# An antibody Fv against ribosome-binding factor A

A lysine on a loop of ribosome-binding factor A, from the Patescibacteria group, meets three residues of the starting antibody's VL domain at once. Beside this loop, helices present leucines flanked by mostly basic side chains.

Target sequence: MFSRIDRLNELLKREIGEILLKEEDFDRDILVTITEVDVSGDLSEAKVFVSVMPANRRQEIMRSLNSDIYEIQKMLDRKLNIKKVPKIIFYEEKRVEEAGRIEELISKIHKDDS

Starting Fv: VH: QVQLVQSGAEVKKPGSSVKVSCKASGGTLSYGAVSWVRQAPGQGLEWMGWIFVAAGLTNYAQKFQGRVIITADESSNTAYMELNSLKSEDTAVYYCAKAPNPYDSDDDVDVGPAFNIWGQGTMVTVSS VL: DIVLTQTPLSLPVSLGDQASISCRSSQSLLDDDGDTTLHWYLQKPGQSPKLLIYKVSNRFSGVPDRFSGSGSGTDFTLKISRVEAEDLGVYFCSQDLKDSPYTFGAGTKLELK

Folding the sequences together gives this model.
């Protein structure tokens, strides 16, 4: 059974993802994905981890999200329509990027051995 | 049109529990908080707590903390309020009331958490 | 908790009269989004409450324009320009300010003289 926090994390992930798809104007070649939401124990804040591909567009997209964060929060508040919605904070998700870098480095090591 | 239909009147003895249901039709309970509000005979309105059904998130008034349990069953579109350790002063009409669902009809989403839809009420009488 | 004080508690009227009901809050109801979270409900005899006015002055869907709300900060007023028989009942103000429990005024009974 999911805890109340787990259910809220999944709900926020879905609803924020929907807001970003409908309201943000990202280039077609950029994939922006919410990978995880982590609501604080007191429900005051929600860390929203964002993956951006290709990685060279990540800083641009993160700046755009942070520039729009107040409006994104307002849309989220209206969608949930409860007295207190956690304040969202966007974080970079780097785990996929790090796995790919490690695989690339391993590939270069194998080429040198051959 | 969204409607809330509550379960029927109940007569209870002190120390027992009551569970009142609130079934929605014409819209989902999943968004917009569902509150429980009671009204003792000849008295005003008293908020007891709410549930946000989509996340199972609840909040209870301090007075009822530890005695009230608010739940929901999304598959039957029904919210429930259980009040334990009943006393004679718990004799009241119990209402469910709903804040707007922004995905329902053209109801004004700017209403916010005000209660735009109320159930018909459930009389609970606690007598020895 | 935020206390809402309604006056008068009983308001006898004749049909066609203007009626005025006051609600005073123990603190400002202005939230950090710029909304003032004061609402009015009407409960007719034998019925559940129904939303009448939200956020001080906005009439809910289907509410006649003879109803108007006004006020700011802590002082709010509901006015009925010409009372009709269907307007009789008990009027409650309520508030839903963030981080506070919902509270209601004690009610004002609008009744025939």
């Amino acid at each position: 059974m999911f805890s109340r926090i787990d259910r809220l994390n999944e709900l926020l992930k879905r609803e924020i993802g929907e807001i970003l798809l409908k309201e943000e104007d990202f280039d077609r070649d950029i994939l922006v994905t919410i990978t995880e939401v982590d609501v604080s124990g007191d429900l005051s804040e929600a860390k929203v981890f964002v993956s951006v591909m290709p990685a060279n567009r990540r800083q641009e997209i993160m700046r755009s999200l942070n520039s729009d964060i107040y409006e994104i929060q307002k849309m989220l508040d209206r969608k949930l329509n409860i007295k207190k919605v956690p304040k969202i904070i966007f974080y970079e998700e780097k785990r996929v990027e790090e796995a790919g870098r490690i695989e690339e480095l391993i590939s270069k090591i194998h080429k040198d051995d051959s | 049109q969204v409607q809330l239909v509550q379960s029927g009147a109940e007569v209870k003895k002190p120390g027992s529990s009551v569970k009142v249901s609130c079934k929605a039709s014409g819209g989902t309970l999943s968004y917009g908080a569902v509150s429980w509000v009671r009204q003792a005979p000849g008295q005003g309105l008293e908020w007891m707590g709410w549930i946000f059904v989509a996340a199972g998130l609840t909040n209870y008034a301090q007075k009822f903390q530890g005695r009230v349990i608010i739940t929901a069953d999304e598959s039957s579109n029904t919210a429930y309020m259980e009040l334990n350790s009943l006393k004679s002063e718990d004799t009241a009409v119990y209402y469910c009331a709903k804040a707007p669902n922004p995905y329902d009809s053209d109801d004004d989403v700017d209403v916010g958490p005000a209660f735009n839809i109320w159930g018909q009420g459930t009389m609970v009488t606690v007598s020895s | 908790d935020i206390v809402l004080t309604q006056t008068p508690l009983s308001l006898p009227v004749s049909l066609g009269d203007q009626a005025s009901i006051s609600c005073r809050s123990s603190q400002s109801l202005l939230d950090d989004d710029g909304d003032t979270t004061l609402h009015w409900y009407l409960q007719k005899p034998g019925q559940s409450p129904k939303l009448l006015i939200y956020k001080v002055s906005n009439r809910f869907s289907g509410v006649p324009d003879r109803f108007s709300g006004s006020g700011s900060g802590t002082d709010f007023t509901l006015k009925i320009s010409r009372v009709e028989a269907e307007d009789l009942g008990v009027y409650f103000c309520s508030q839903d300010l963030k981080d506070s429990p919902y509270t209601f005024g004690a009610g004002t009974k609008l009744e025939l003289k």

Antibody residues are labelled VH or VL, and numbering runs sequentially along each chain. At the outset, VH Tyr31, Phe52, Ala54 and Ala55 cover a patch formed by target Leu8, Leu11, Leu80 and Ile82. CDR-H3 meets target Lys79 and Asn81, while CDR-L3 meets the loop lysine, Lys83, and its neighbour Lys84. All structures and outcomes here are computed, and none has been confirmed by experiment.

## Step 1: VH Gly56Val, VL Asp99Ser and VL Tyr102Leu

VH Gly56 in CDR-H2 grazes target Arg4 and Arg7. In CDR-L3, VL Asp99 forms a salt bridge with target Lys84, and VL Tyr102 rests against target Lys83. Together, the three mutations reduce predicted target engagement relative to the starting design, which remains the current lead.

The variant has no reliable placement on the target. Losing a charge, an aromatic ring or glycine's backbone freedom could each matter, and their effects cannot be separated.

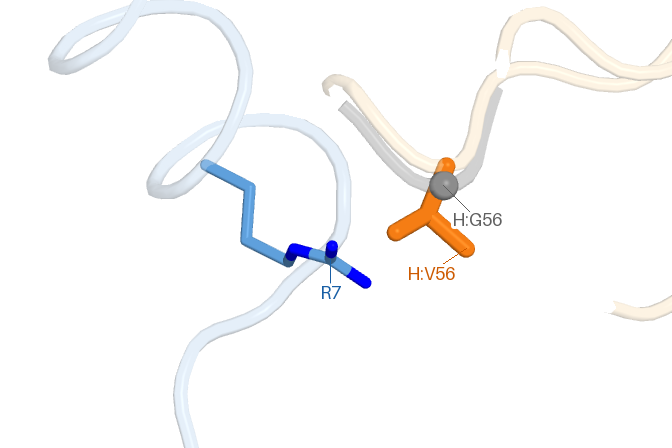
VH Gly56Val overlaid on the earlier pose near target Arg7, with the old residue gray, the new one orange and target residues blue. Each close-up shows one of several predicted models, with close polar atoms joined by dashes; the text counts only contacts that most of the models share.

## Step 2: VH Pro100Thr

VH Pro100 in CDR-H3 hydrogen-bonds through its backbone to target Asn81. With threonine in place, predicted binding rises, and the variant becomes the current lead.

That bond survives while the surrounding contacts shift. VH Pro102 moves from target Lys79 to Arg78 and Asn81, and VH Asp108 gains a salt bridge with target Arg78. Hydrogen bonds from VH Tyr103 to target Lys79 and from VH Gly112 to target Asn81 disappear. Removing proline's ring probably lets the loop settle more favourably.

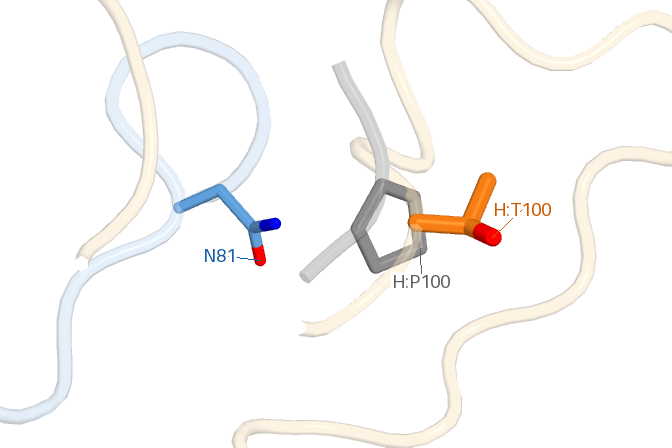
VH Pro100Thr beside target Asn81.

## Step 3: VH Ala54Met

VH Ala54 in CDR-H2 lies against target Leu11, and its backbone hydrogen-bonds to target Arg7. In the presence of methionine, modelled binding appears greatly diminished, so alanine stays.

No dependable complex emerges. Methionine suits leucine chemically, which suggests that the difficulty is space for anything much longer than a methyl group.

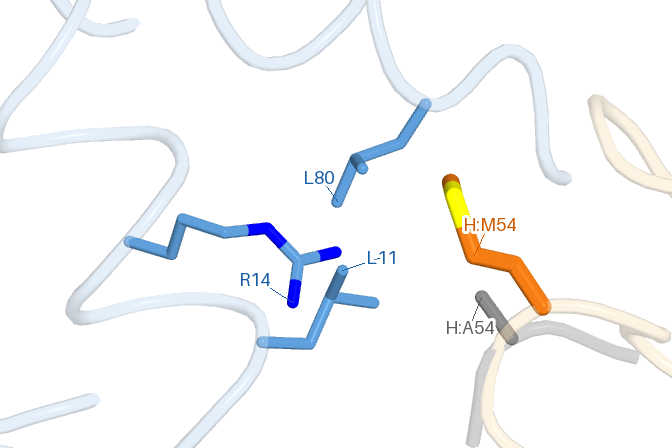
VH Ala54Met with target Leu11, Arg14 and Leu80.

## Step 4: VH Tyr31Glu

VH Tyr31 in CDR-H1 hydrogen-bonds to target Glu15 and leans on both Glu15 and Leu80. Under this mutation, predicted affinity goes down sharply, and the current lead keeps its tyrosine.

The new contacts are uncertain. Glutamate probably costs twice, removing the ring that covers the leucine and bringing a negative charge towards another carboxylate.

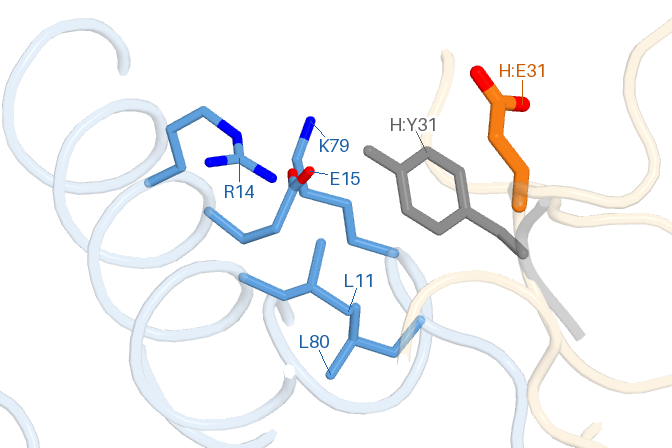
VH Tyr31Glu with target Leu11, Arg14, Glu15, Lys79 and Leu80.

## Step 5: VH Ala55Phe

VH Ala55 in CDR-H2 touches Leu8 on a target helix. The computed effect of phenylalanine is a large reduction in engagement, and the mutation is set aside.

The Fv no longer takes a well-defined position. A ring may be too bulky where the antibody loop approaches the helix, even opposite a hydrophobic partner.

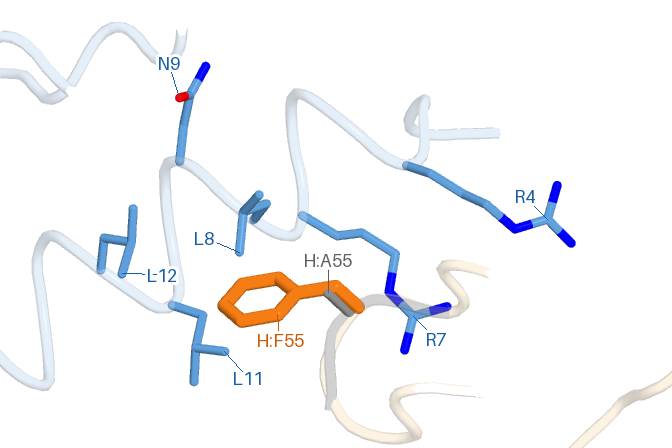
VH Ala55Phe overlaid on the earlier pose near target Arg4, Arg7, Leu8 and Leu11.

## Step 6: VL Asp96Gln

VL Asp96 in CDR-L3 makes only glancing contact with target Lys83. With glutamine in place, predicted binding falls steeply, so aspartate is retained.

The variant's geometry is unresolved, but the loss of charge is a plausible cause. A carboxylate can attract a lysine without close packing, so a faint contact need not be a dispensable one.

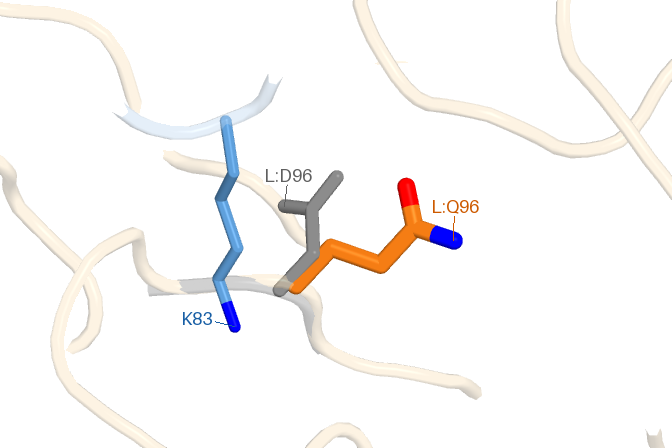
VL Asp96Gln overlaid on the earlier pose beside target Lys83.

## Step 7: VL Asp99Tyr

VL Asp99, still paired with target Lys84 in a salt bridge, now changes alone. In the presence of tyrosine, modelled binding appears diminished, and the current lead stands.

Tyrosine lies against target Lys84, but the salt bridge is gone, and VH Pro102 loses contact with target Arg78. Packing against this lysine seems a poor exchange for an opposite charge.

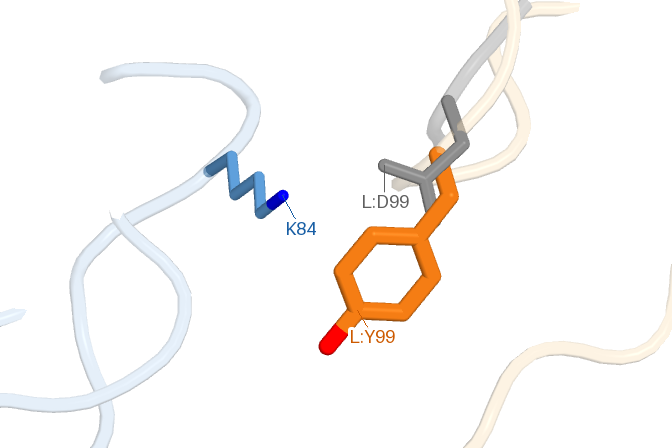
VL Asp99Tyr beside target Lys84.

## Step 8: VH Gly32Leu

VH Gly32 in CDR-H1 shares a backbone-to-backbone hydrogen bond with target Leu80. Under the change to leucine, expected affinity goes down markedly, and glycine stays.

No trustworthy arrangement is found. Such a bond draws the main chains close together, and leucine probably obstructs that approach or disfavours the backbone shape it requires.

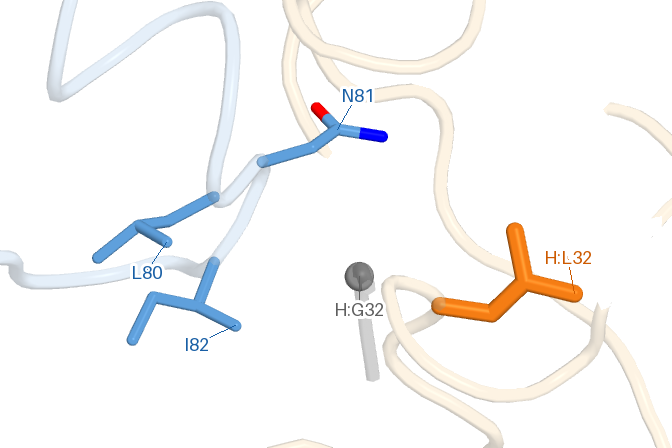
VH Gly32Leu overlaid on the earlier pose near target Leu80, Asn81 and Ile82.

## Step 9: VH Tyr103Glu

VH Tyr103 in CDR-H3 rests on target Lys79. Glutamate improves predicted engagement relative to the current lead and is carried forward.

The new side chain only brushes target Arg78 and Lys79, so direct contacts do not explain the gain. Longer-range attraction to this basic pair may do so. The same substitution at VH 31 replaces a residue facing an acid, which could account for the opposite result.

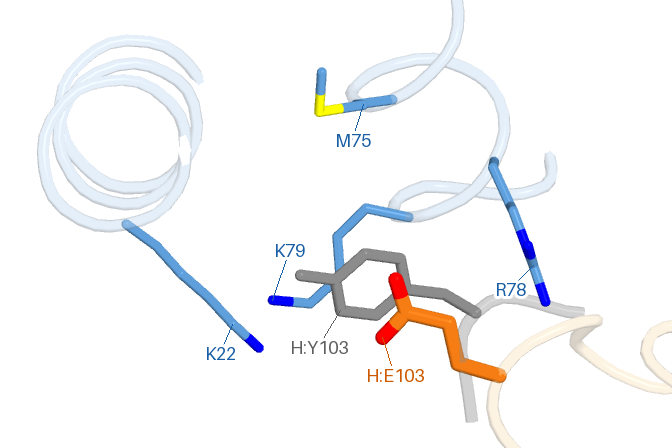
VH Tyr103Glu with target Lys22, Met75, Arg78 and Lys79.

## Step 10: VH Ala54Phe

VH Ala54 still sits against target Leu11. With phenylalanine in place, computed binding falls far below that of the current lead, which is kept.

The complex is again poorly defined. Flexible methionine and rigid phenylalanine fare alike here, strengthening the inference that size is the constraint.

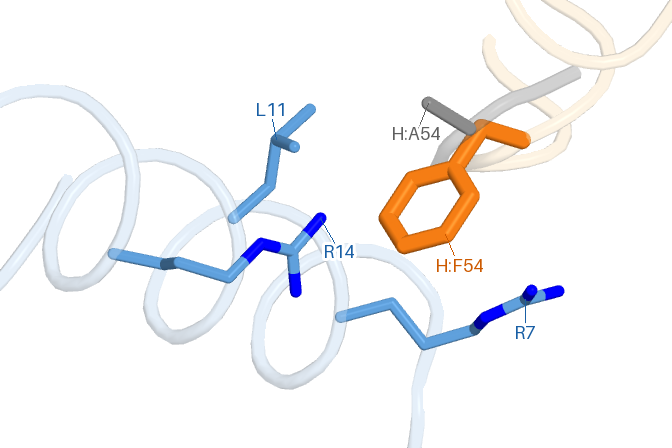
VH Ala54Phe with target Arg7, Leu11 and Arg14.

## Step 11: VH Ala33Tyr

VH Ala33 in CDR-H1 scarcely reaches target Asn81 and Ile82. In the presence of tyrosine, predicted binding appears enhanced, and the mutation joins the current lead.

Tyrosine packs against target Ile82 and Lys83 and hydrogen-bonds to the Lys83 backbone. That lysine also gains a hydrogen bond with the VL Asp96 backbone and contact with VL Lys98. VH Leu57 shifts from target Leu43 to Arg4, while VH Tyr31 releases target Leu11 and Arg14. The ring apparently fills space that alanine leaves empty, outweighing these losses.

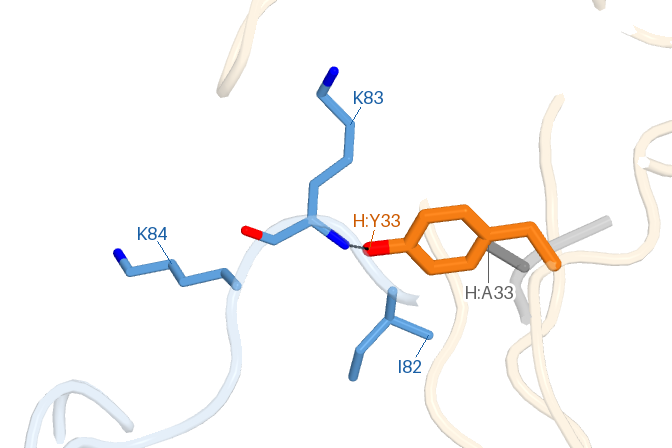
VH Ala33Tyr with target Ile82, Lys83 and Lys84.

## Step 12: VH Val109Asp

VH Val109 in CDR-H3 has no persistent contact with the target. Under this mutation, predicted affinity holds about steady, and the current lead keeps valine.

Aspartate finds no partner either. Added negative charge seems to offer little unless it lies near the target's basic residues.

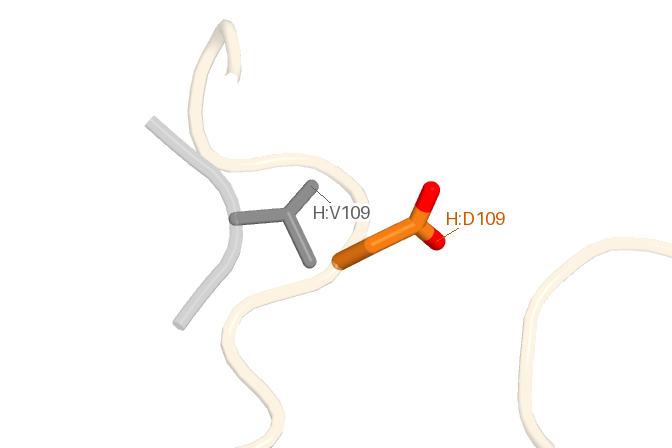
VH Val109Asp, with no target residue close enough to draw.

## Step 13: VH Val53Pro, VL Asp99Glu and VL Ser100Ala

In the current lead, none of these residues holds a steady target contact, including VL Asp99 despite its earlier salt bridge. The combined mutations improve computed engagement, and all three are carried forward.

VH Pro53 in CDR-H2 grazes target Arg7, VL Glu99 lies against target Lys84, and VL Ala100 has no lasting partner. VL Asp96 gains packing against target Lys83 as VL Lys98 loses it. Glutamate may extend the reach of the charge, and proline may steady its loop, but no single mutation can be credited.

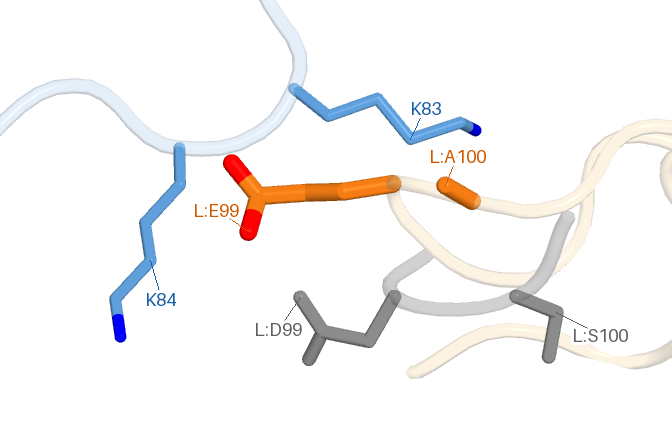
VL Asp99Glu and VL Ser100Ala with target Lys83 and Lys84.

## Step 14: VH Tyr33Trp, VH Leu57Thr and VL Glu99His

VH Tyr33 covers target Ile82 and Lys83 and bonds to the latter's backbone. VH Leu57 touches target Arg4, and VL Glu99 touches target Lys84. With all three mutations in place, predicted binding falls heavily, and none is kept.

No convincing binding mode remains. The missing hydroxyl, the larger ring, the shorter side chain at VH 57 or the lost acid could each contribute.

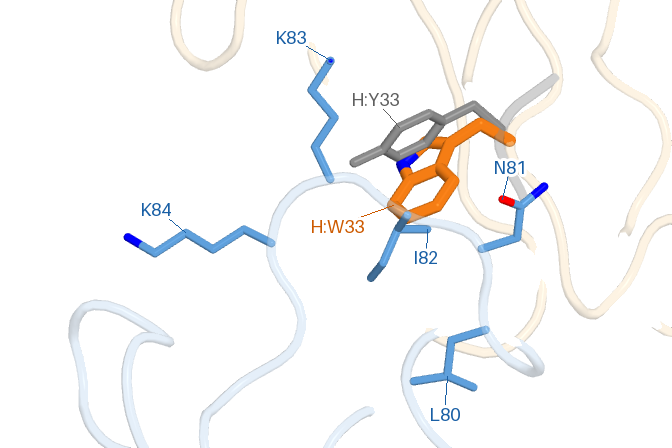
VH Tyr33Trp overlaid on the earlier pose beside target Leu80 through Lys84.

## Step 15: VL Tyr102Ser

VL Tyr102 by now only skims target Lys83. In the presence of serine, modelled binding appears essentially unaffected, and the current lead is unchanged.

Serine makes no stable target contact, suggesting that the ring contributes little in this setting. VL Asp96 also loses its salt bridge with target Lys83, and the contacts do not explain why this carries no evident cost.

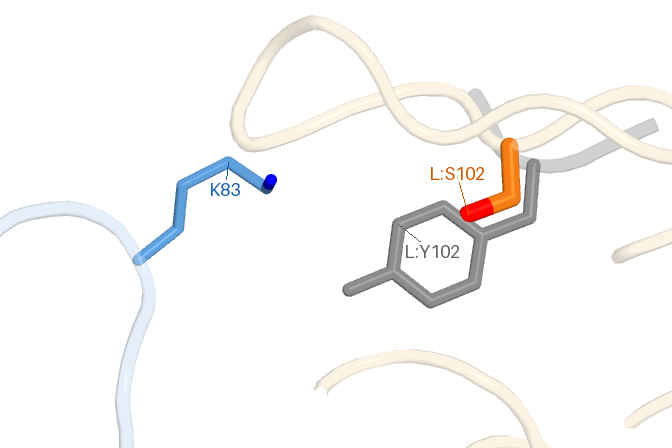
VL Tyr102Ser beside target Lys83.

## What this target wants from a binder

The best design is the lead from step 13, predicted to bind far better than the start. It carries VH Ala33Tyr, Val53Pro, Pro100Thr and Tyr103Glu, with VL Asp99Glu and Ser100Ala.

Final Fv: VH: QVQLVQSGAEVKKPGSSVKVSCKASGGTLSYGYVSWVRQAPGQGLEWMGWIFPAAGLTNYAQKFQGRVIITADESSNTAYMELNSLKSEDTAVYYCAKATNPEDSDDDVDVGPAFNIWGQGTMVTVSS VL: DIVLTQTPLSLPVSLGDQASISCRSSQSLLDDDGDTTLHWYLQKPGQSPKLLIYKVSNRFSGVPDRFSGSGSGTDFTLKISRVEAEDLGVYFCSQDLKEAPYTFGAGTKLELK

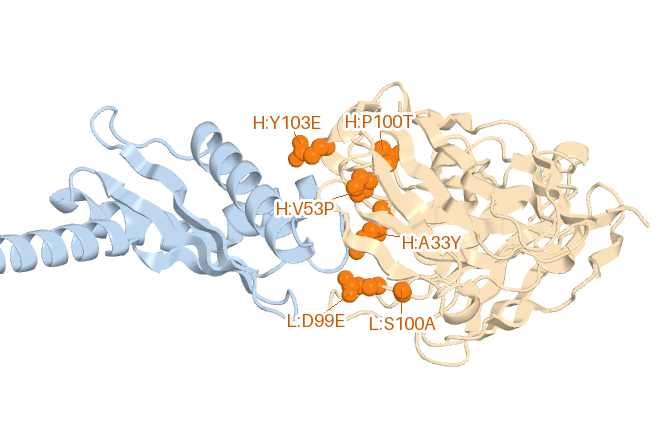
The final complex, with the target pale blue, the antibody pale orange and side chains that differ from the start as orange spheres.

Over the hydrophobic patch, the predictions favour aromatic rings interspersed with small residues. VH Tyr31 bonds to target Glu15 and covers Leu80, while VH Tyr33 holds target Ile82 and Lys83. VH Phe52, never varied, spans target Leu11, Leu80 and Ile82. Glycine suits VH 32 against the target backbone, and alanine suits VH 54 and 55 against target Leu11 and Leu8.

Along the basic stretch, they favour well-placed acids: VH Glu103 by target Lys79, the untested VH Asp108 by Arg78, VL Asp96 by Lys83 and VL Glu99 by Lys84. Threonine is preferred to proline at VH 100, apparently helping CDR-H3 reach target Arg78.

The predictions argue against bulk at VH 32, 54 and 55, an acid at VH 31, and removal of the negative charge at VL 96 or 99.